User: How can a nanobody grip a mostly helical site where arginines crowd around a few aromatic side chains? The target is a lysozyme inhibitor LprI N-terminal domain-containing protein from Methylobacteriaceae, possibly just one domain of it.

Target: MQTNRLAETEAVLARTDQAWRSEMTRLYGPDGVLRFGYSQEGRGADGTPVRRAYEARRHAVALWRHERRVEA

Starting nanobody: EVQLVESGGGLVQPGGSLRLSCAASGFFFDDYDTSWVRQAPGKGLEWIGRISDDGSTSYNPSLKSLVTISRDNSKNTLYLQMNSLRAEDTATYYCATPGFGSGVNVLEYWGQGTTVTVSS

Computed backbone of the complex, before any changes:
């Protein structure tokens, strides 16, 4: 039974994605995700708020993907 | 917006080597499993291999000795190293990733492909 777990992972993913986008916008302006989001800047340097947001989001994606998986 | 752009294709002599690149935007490669797939002229799709979110790789057994998949997360770029190329390796090479919410094993996002021609 994974329906409750899936909804929980979707909520965490949405929250962590928004937090990461907010951090990118705060540092680089409204275009931050568009211009830099999926390169080194969006992954952040060790010990930075961007890195922490990126890592939280990445973990949330992994958990969400696990609950969505239909093949072994 | 999700985009995948392959590059590095071209004409290469038999026995040669070539490294293809796939640059992504709109998502992180290390969030998903990502595959290389090829299609020779007039043939069906042939799966080459996959790199998982943790960096582990899996290959088509028929191609395993000839190819290496790697990834550079800082550039959000996937690579396919090919060695000892032969005429039968002539194909269009694609990178592709599963859909973000699909319940099936379907490669949903594809690049436009880069063409490799092995000929003297």
């Amino acid at each position: 039974m994974q329906t409750n777990r899936l909804a929980e992972t979707e909520a965490v993913l949405a929250r962590t994605d928004q937090a990461w986008r907010s951090e990118m916008t705060r540092l680089y302006g409204p275009d931050g995700v568009l211009r830099f989001g999926y390169s080194q800047e969006g992954r952040g340097a060790d010990g930075t708020p961007v890195r922490r947001a990126y890592e939280a989001r990445r973990h949330a994606v992994a958990l969400w993907r696990h609950e969505r998986r239909v093949e072994a | 917006e999700v985009q995948l752009v392959e590059s590095g294709g071209g004409l290469v002599q038999p026995g040669g080597s070539l490294r293809l690149s796939c640059a992504a935007s709109g998502f992180f490669f290390d969030d998903y499993d990502t595959s290389w797939v090829r299609q020779a002229p007039g043939k069906g799709l042939e799966w080459i291999g996959r790199i998982s979110d943790d960096g582990s790789t899996s290959y088509n057994p028929s191609l395993k000795s000839l190819v290496t998949i790697s990834r550079d997360n800082s550039k959000n770029t996937l690579y396919l190293q090919m060695n000892s190329l032969r005429a039968e390796d002539t194909a269009t090479y694609y990178c592709a990733t599963p859909g973000f919410g699909s319940g099936v094993n379907v490669l949903e996002y594809w690049g436009q492909g880069t063409t490799v021609t092995v000929s003297s």

Reply: It has to accommodate both positive charge and nonpolar surface. Every structure and binding verdict here comes from computation rather than measurement. Numbering runs sequentially along each chain, not by an antibody scheme.

Initially, binder F28 in CDR1 lies against target W20, Y38, G42, R43, Y54 and R57. Binder D30, D31 and D53 pair with arginines, while framework N73, S74 and N76 hydrogen-bond to target R43, Q40 and Y38. Each candidate alters the incumbent, the best binder so far.

User: What happens with F28L, D54E and N105D?

Reply: F28 occupies that partly aromatic pocket, D54 in CDR2 grazes target R58, and N105 in CDR3 has no steady partner. This candidate is expected to be a weaker binder. It cannot be placed reliably, so losing the ring is only a possible cause.

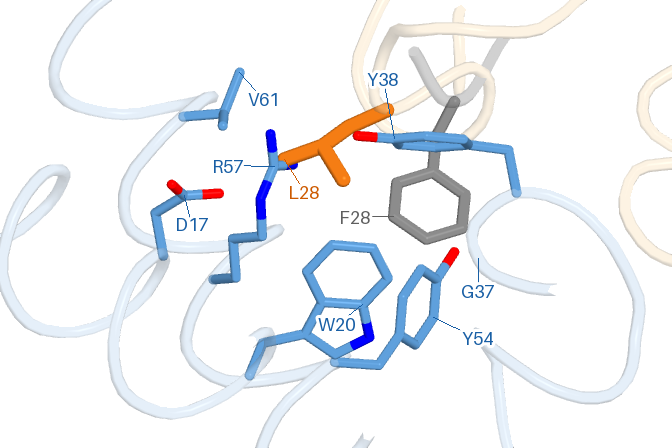
F28L is overlaid on the earlier pose near target W20, Y38 and Y54, with the old side chain gray, the new one orange and target residues blue. Dashes in these pictures mark polar contacts in a single prediction; the discussion ignores those that don't recur across predictions.

User: And D31E with S102W?

Reply: D31 forms a salt bridge with target R57, touches V61 and shares a backbone hydrogen bond with R65. Binder S102 brushes target R68. Predicted binding is about the same, so the incumbent stays. E31 preserves the contacts, suggesting that either acid fits, and W102 remains marginal. Binder D53 and G101 each lose a backbone hydrogen bond.

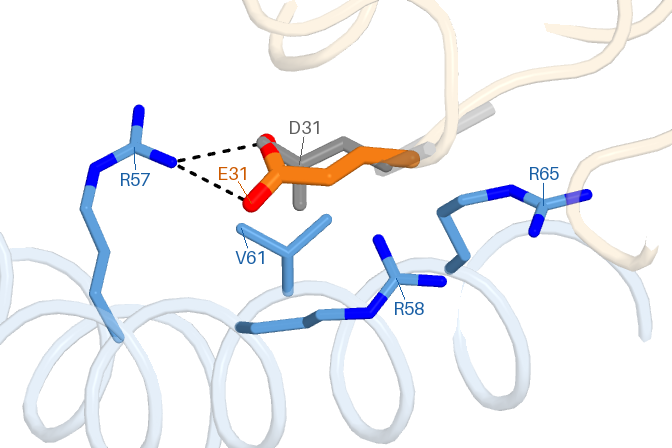
D31E is shown with target R57, R58, V61 and R65.

User: What about F27Y and F28I?

Reply: F27 skims target Y38, next to the pocket holding binder F28. The calculation disfavors the pair and yields no dependable pose. Branched isoleucine may fill the pocket less well than a flat ring, though neither substitution is isolated.

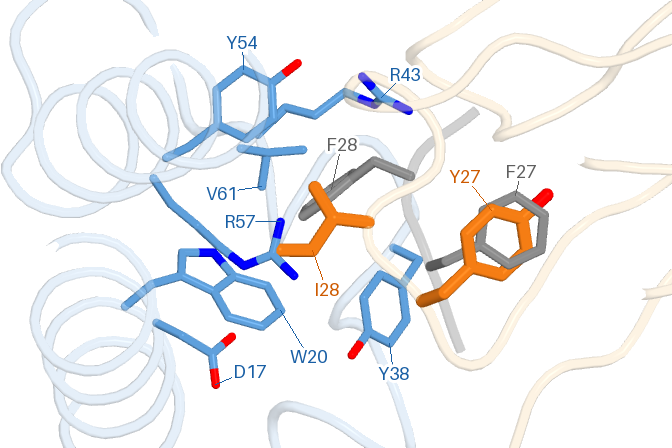
F28I and F27Y are overlaid on the earlier pose near target W20, Y38 and Y54.

User: How do D54S, P98E and S102P fare?

Reply: D54 and S102 lightly touch target R58 and R68, respectively, while P98 in CDR3 has no lasting contact. The trio is predicted to improve binding and is carried forward. E98 forms salt bridges with target R65 and R69, whereas binder S54 and P102 have no steady partners. Charge pairing is the likeliest reason, although moving a proline could also reshape the loop.

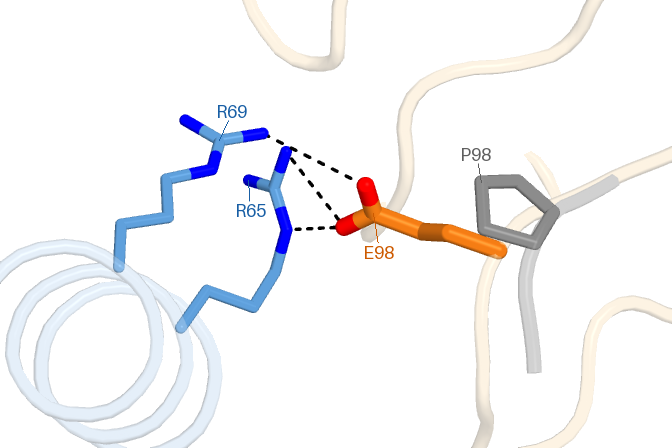
P98E appears beside target R65 and R69.

User: What do F28W and D53A do?

Reply: F28 fills the pocket, while D53 in CDR2 pairs with target R65 and shares a backbone hydrogen bond with R58. These substitutions are expected to reduce affinity sharply. No reliable pose emerges. Tryptophan may be too bulky, and alanine cannot form a salt bridge.

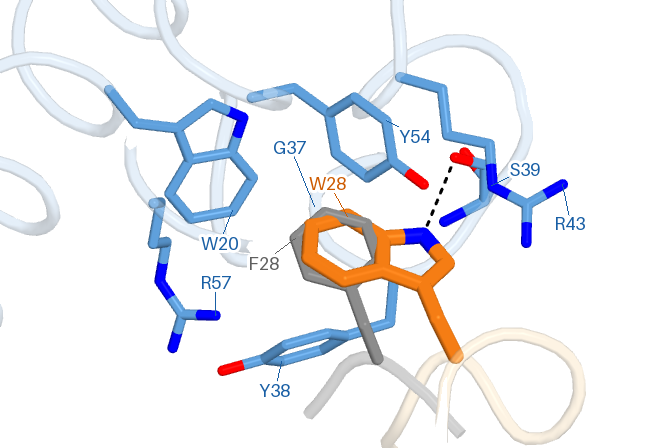
F28W is shown among target W20, Y38, R43 and Y54.

User: Suppose the candidate carries E98M and P102S?

Reply: E98 bridges target R65 and R69, and binder P102 has no regular contact. The calculation disfavors this candidate, leaving its placement uncertain. Since position 102 merely regains its original serine, the missing charge is a reasonable suspect, but the proline could matter too.

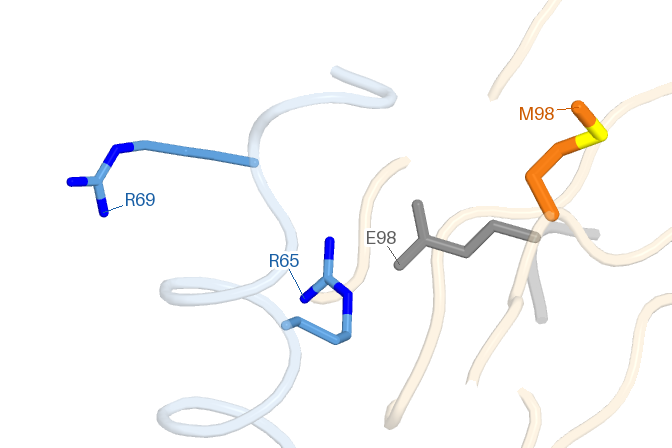
E98M is drawn with target R65 and R69.

User: What about F29L and Y32F in CDR1?

Reply: F29 grazes target R43, and binder Y32 rests against target V61 and R65. The result is expected to be a stronger binder and becomes the incumbent. L29 stays peripheral, F32 lies against target W64 and R65, and binder F28 regains contact with target R57. Dropping the hydroxyl may suit this nonpolar patch, or leucine may help the loop settle.

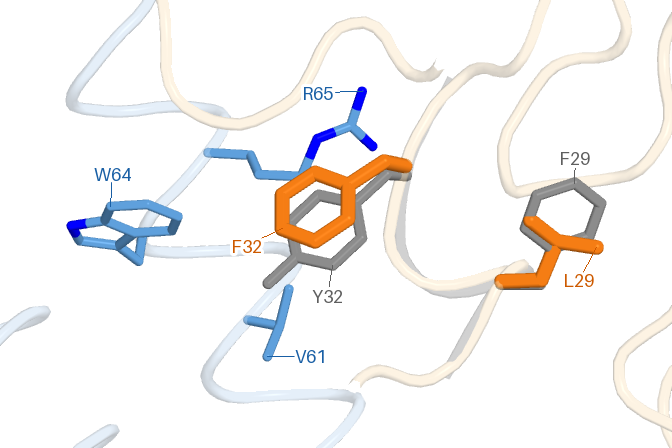
Y32F and F29L appear with target V61, W64 and R65.

User: And E98Y with G101A?

Reply: In this incumbent, E98 pairs with target R69, and binder G101 just reaches target R68. The substitutions are predicted to impair binding. Neither new residue holds a contact, consistent with a cost for losing the salt bridge, although alanine may also restrict the loop.

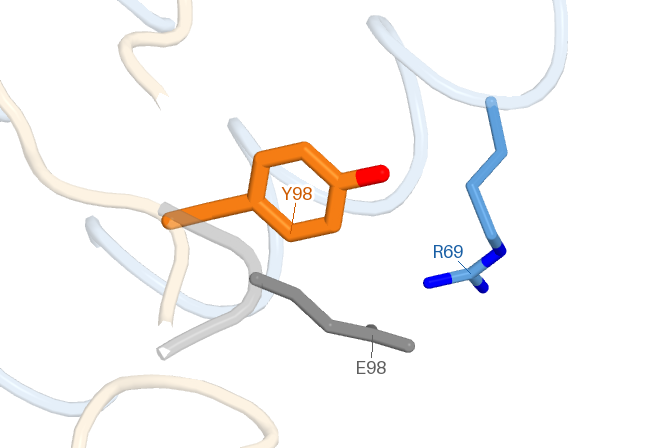
E98Y is shown with target R69.

User: What comes of S52Y and F100M?

Reply: S52 has no steady partner, while F100 leans on target W64 and shares a backbone hydrogen bond with R68. The calculation favors the pair, and both are kept. M100 still meets target W64 but lacks that hydrogen bond, and binder Y52 gains no lasting contact. The contacts do not explain the gain.

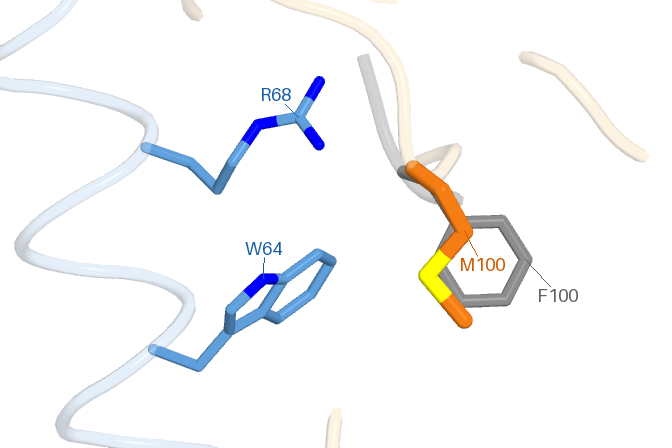
F100M appears beside target W64 and R68.

User: How about F27L and N105A?

Reply: F27 only skims target Y38, and binder N105 has no stable contact. Affinity is expected to fall. The new residues are just as peripheral, but the pose shifts: binder F28 loses packing with target G37, binder N73 with target R43, and binder N76 loses its hydrogen bond to the target Y38 backbone. The cost therefore seems indirect.

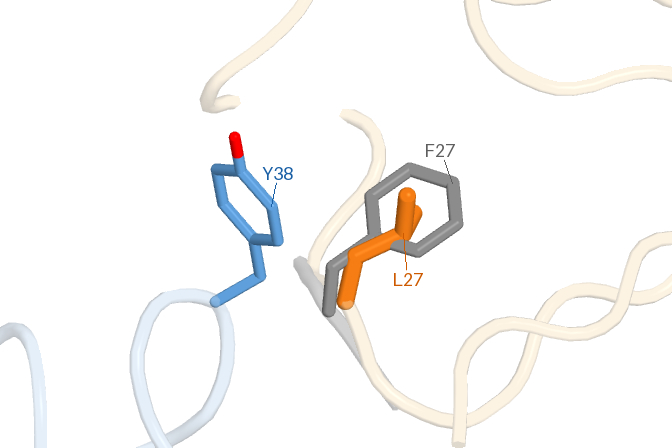
F27L is shown near target Y38, with the old binder overlaid on the new pose.

User: What follows from D33P, D53F and G101A?

Reply: D33 now forms salt bridges with target R65 and R69. Binder D53 engages target R58 and R65, and binder G101 brushes target R68. This candidate is expected to be a much weaker binder, with no trustworthy pose. Removing two acids around target R65 probably hurts, and proline may distort CDR1.

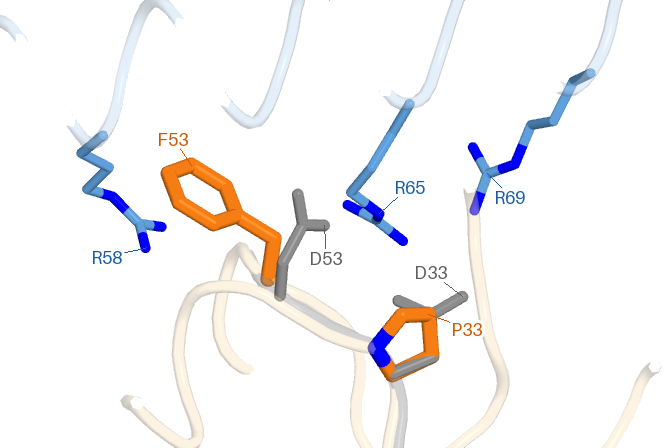
D53F and D33P are overlaid on the earlier pose near target R58, R65 and R69.

User: And F27V with F28M?

Reply: F27 sits at the edge of target Y38, while binder F28 fills its pocket, here including target G37. The calculation strongly disfavors the pair and cannot place it with confidence. Flexible methionine may be a poor replacement for a rigid ring, though valine could contribute.

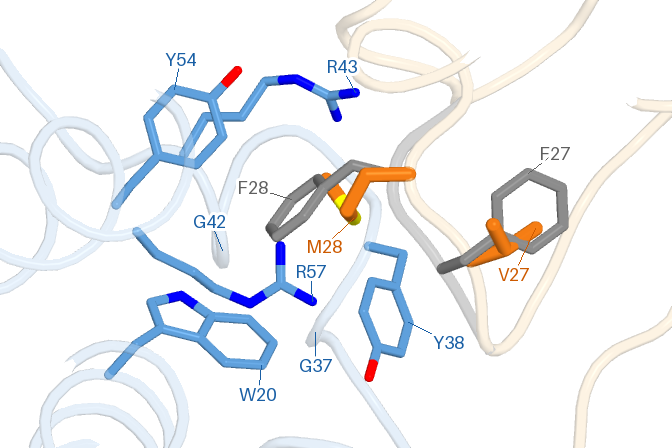
F28M and F27V are overlaid on the earlier pose among target W20, Y38 and Y54.

User: What about L29D and D33G?

Reply: L29 grazes target R43, and binder D33 pairs with target R65 and R69. Binding is predicted to be greatly impaired, and the pose is unresolved. Glycine cannot keep those salt bridges, while a charge at position 29 might unsettle the loop's own packing.

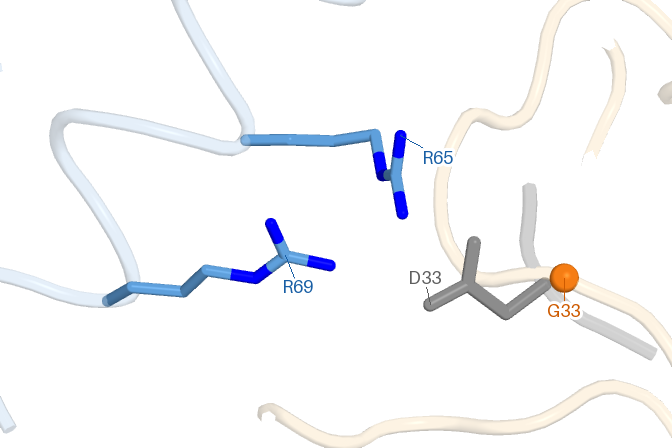
D33G is overlaid on the earlier pose beside target R65 and R69.

User: How does D33Y with M100I compare?

Reply: D33 holds the same two arginines, and M100 rests on target W64. A large drop in affinity is expected. Both replacements only brush those partners, suggesting losses in both charge pairing and nonpolar packing.

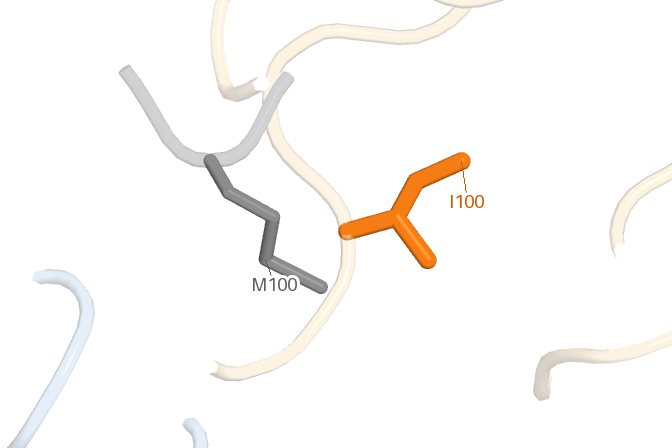
M100I is shown with the old binder overlaid on the new pose.

User: What if F28I accompanies E108A?

Reply: F28 sits in the pocket, whereas E108 in CDR3 has no steady target contact. This candidate is strongly disfavored by the calculation and has no reliable placement. Ring loss is again the likely cause, although an indirect effect of E108A remains possible.

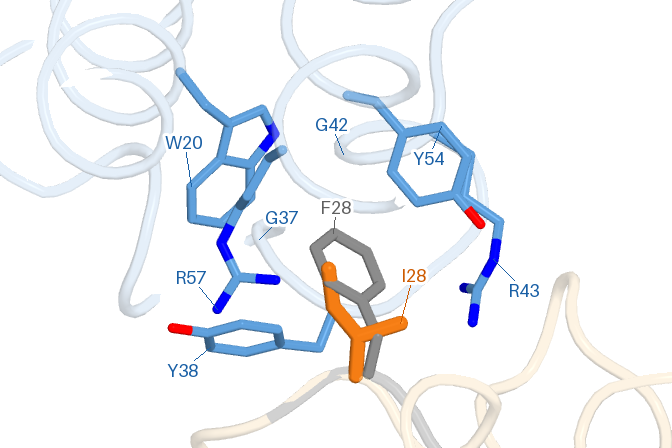
F28I is overlaid on the earlier pose among target W20, Y38, R43 and Y54.

User: And D53K with M100E?

Reply: D53 engages target R58 and R65, while binder M100 touches target W64. The pair is predicted to impair binding severely. K53 puts positive charge near target R65, the pose shifts, and binder N76 loses its hydrogen bond to target Y38. Binder E100 gains a salt bridge with target R68, apparently too little to offset the repulsion and lost contacts.

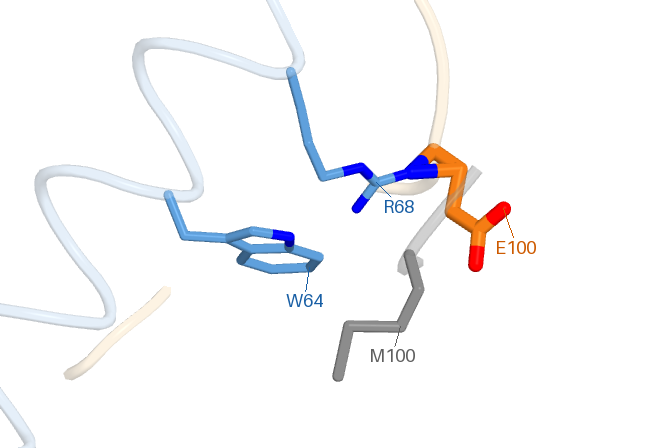
M100E appears with target W64 and R68.

User: What happens with F27L and E108R?

Reply: F27 skims target Y38, and binder E108 has no regular partner. Together the substitutions are expected to enhance affinity, and both are kept. Their own contacts are unchanged, but binder F32 gains packing with target V61, and binder E98 lies against target R68 and forms a salt bridge with it. Binder N73 loses packing with target R43. F27L is disfavored alongside N105A, so context appears to matter, perhaps through R108 repositioning CDR3.

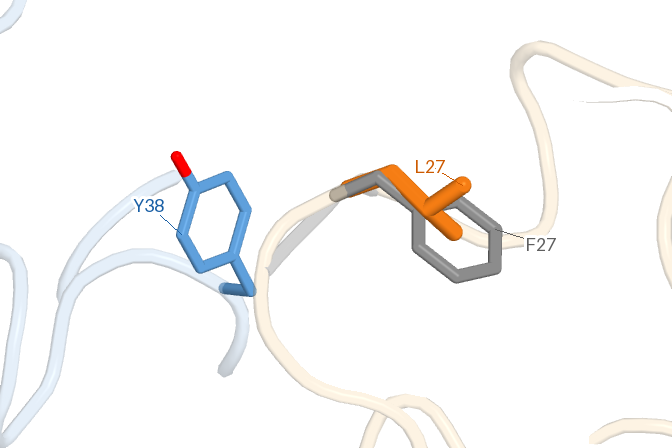
F27L is drawn beside target Y38.

User: What about F28M and F32E?

Reply: F28 occupies the pocket, and F32 covers target V61 and R65. The candidate is expected to be a far weaker binder, and no dependable pose emerges. Losing both rings plausibly removes packing that another acid cannot replace.

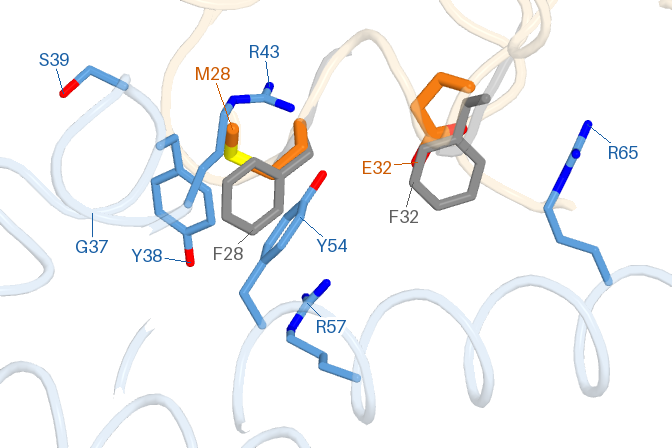
F28M and F32E are overlaid on the earlier pose near target Y38, Y54, R57 and R65.

User: Where does that leave the design?

Reply: The overall best carries F27L, F29L, Y32F, S52Y, D54S, P98E, F100M, S102P and E108R. It is expected to be a much stronger binder than the start, with moderate confidence in its modelled interface.

Final nanobody: EVQLVESGGGLVQPGGSLRLSCAASGLFLDDFDTSWVRQAPGKGLEWIGRIYDSGSTSYNPSLKSLVTISRDNSKNTLYLQMNSLRAEDTATYYCATEGMGPGVNVLRYWGQGTTVTVSS

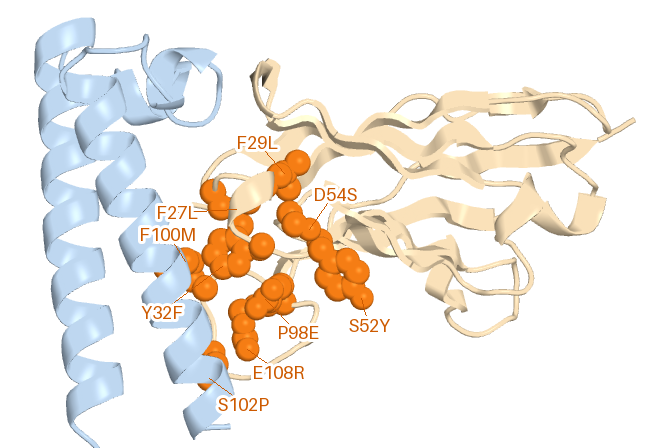
The final complex shows the target in pale blue, the binder in pale orange and side chains differing from the start as orange spheres.

User: What does this target want from a binder?

Reply: The predictions favor phenylalanine at binder position 28, against target W20, Y38 and Y54. Every candidate replacing it is disfavored, although each also carries other substitutions.

They also favor well-placed acids. In the final model, binder D30 and D31 pair with target R43, R57 and R58, while binder D33, D53 and E98 converge on target R65, with E98 also reaching target R68. Nonpolar binder residues add packing, F32 against target V61 and R65, and M100 against target L13 and W64. Hydrogen bonds from framework N73, S74 and N76, and from the CDR3 glycine backbones, complete the interface.

The predictions argue against resizing the side chain at 28, removing the acids at 33, 53 or 98, placing positive charge beside target R65, or trading nonpolar residues for acids simply because the target is rich in arginine.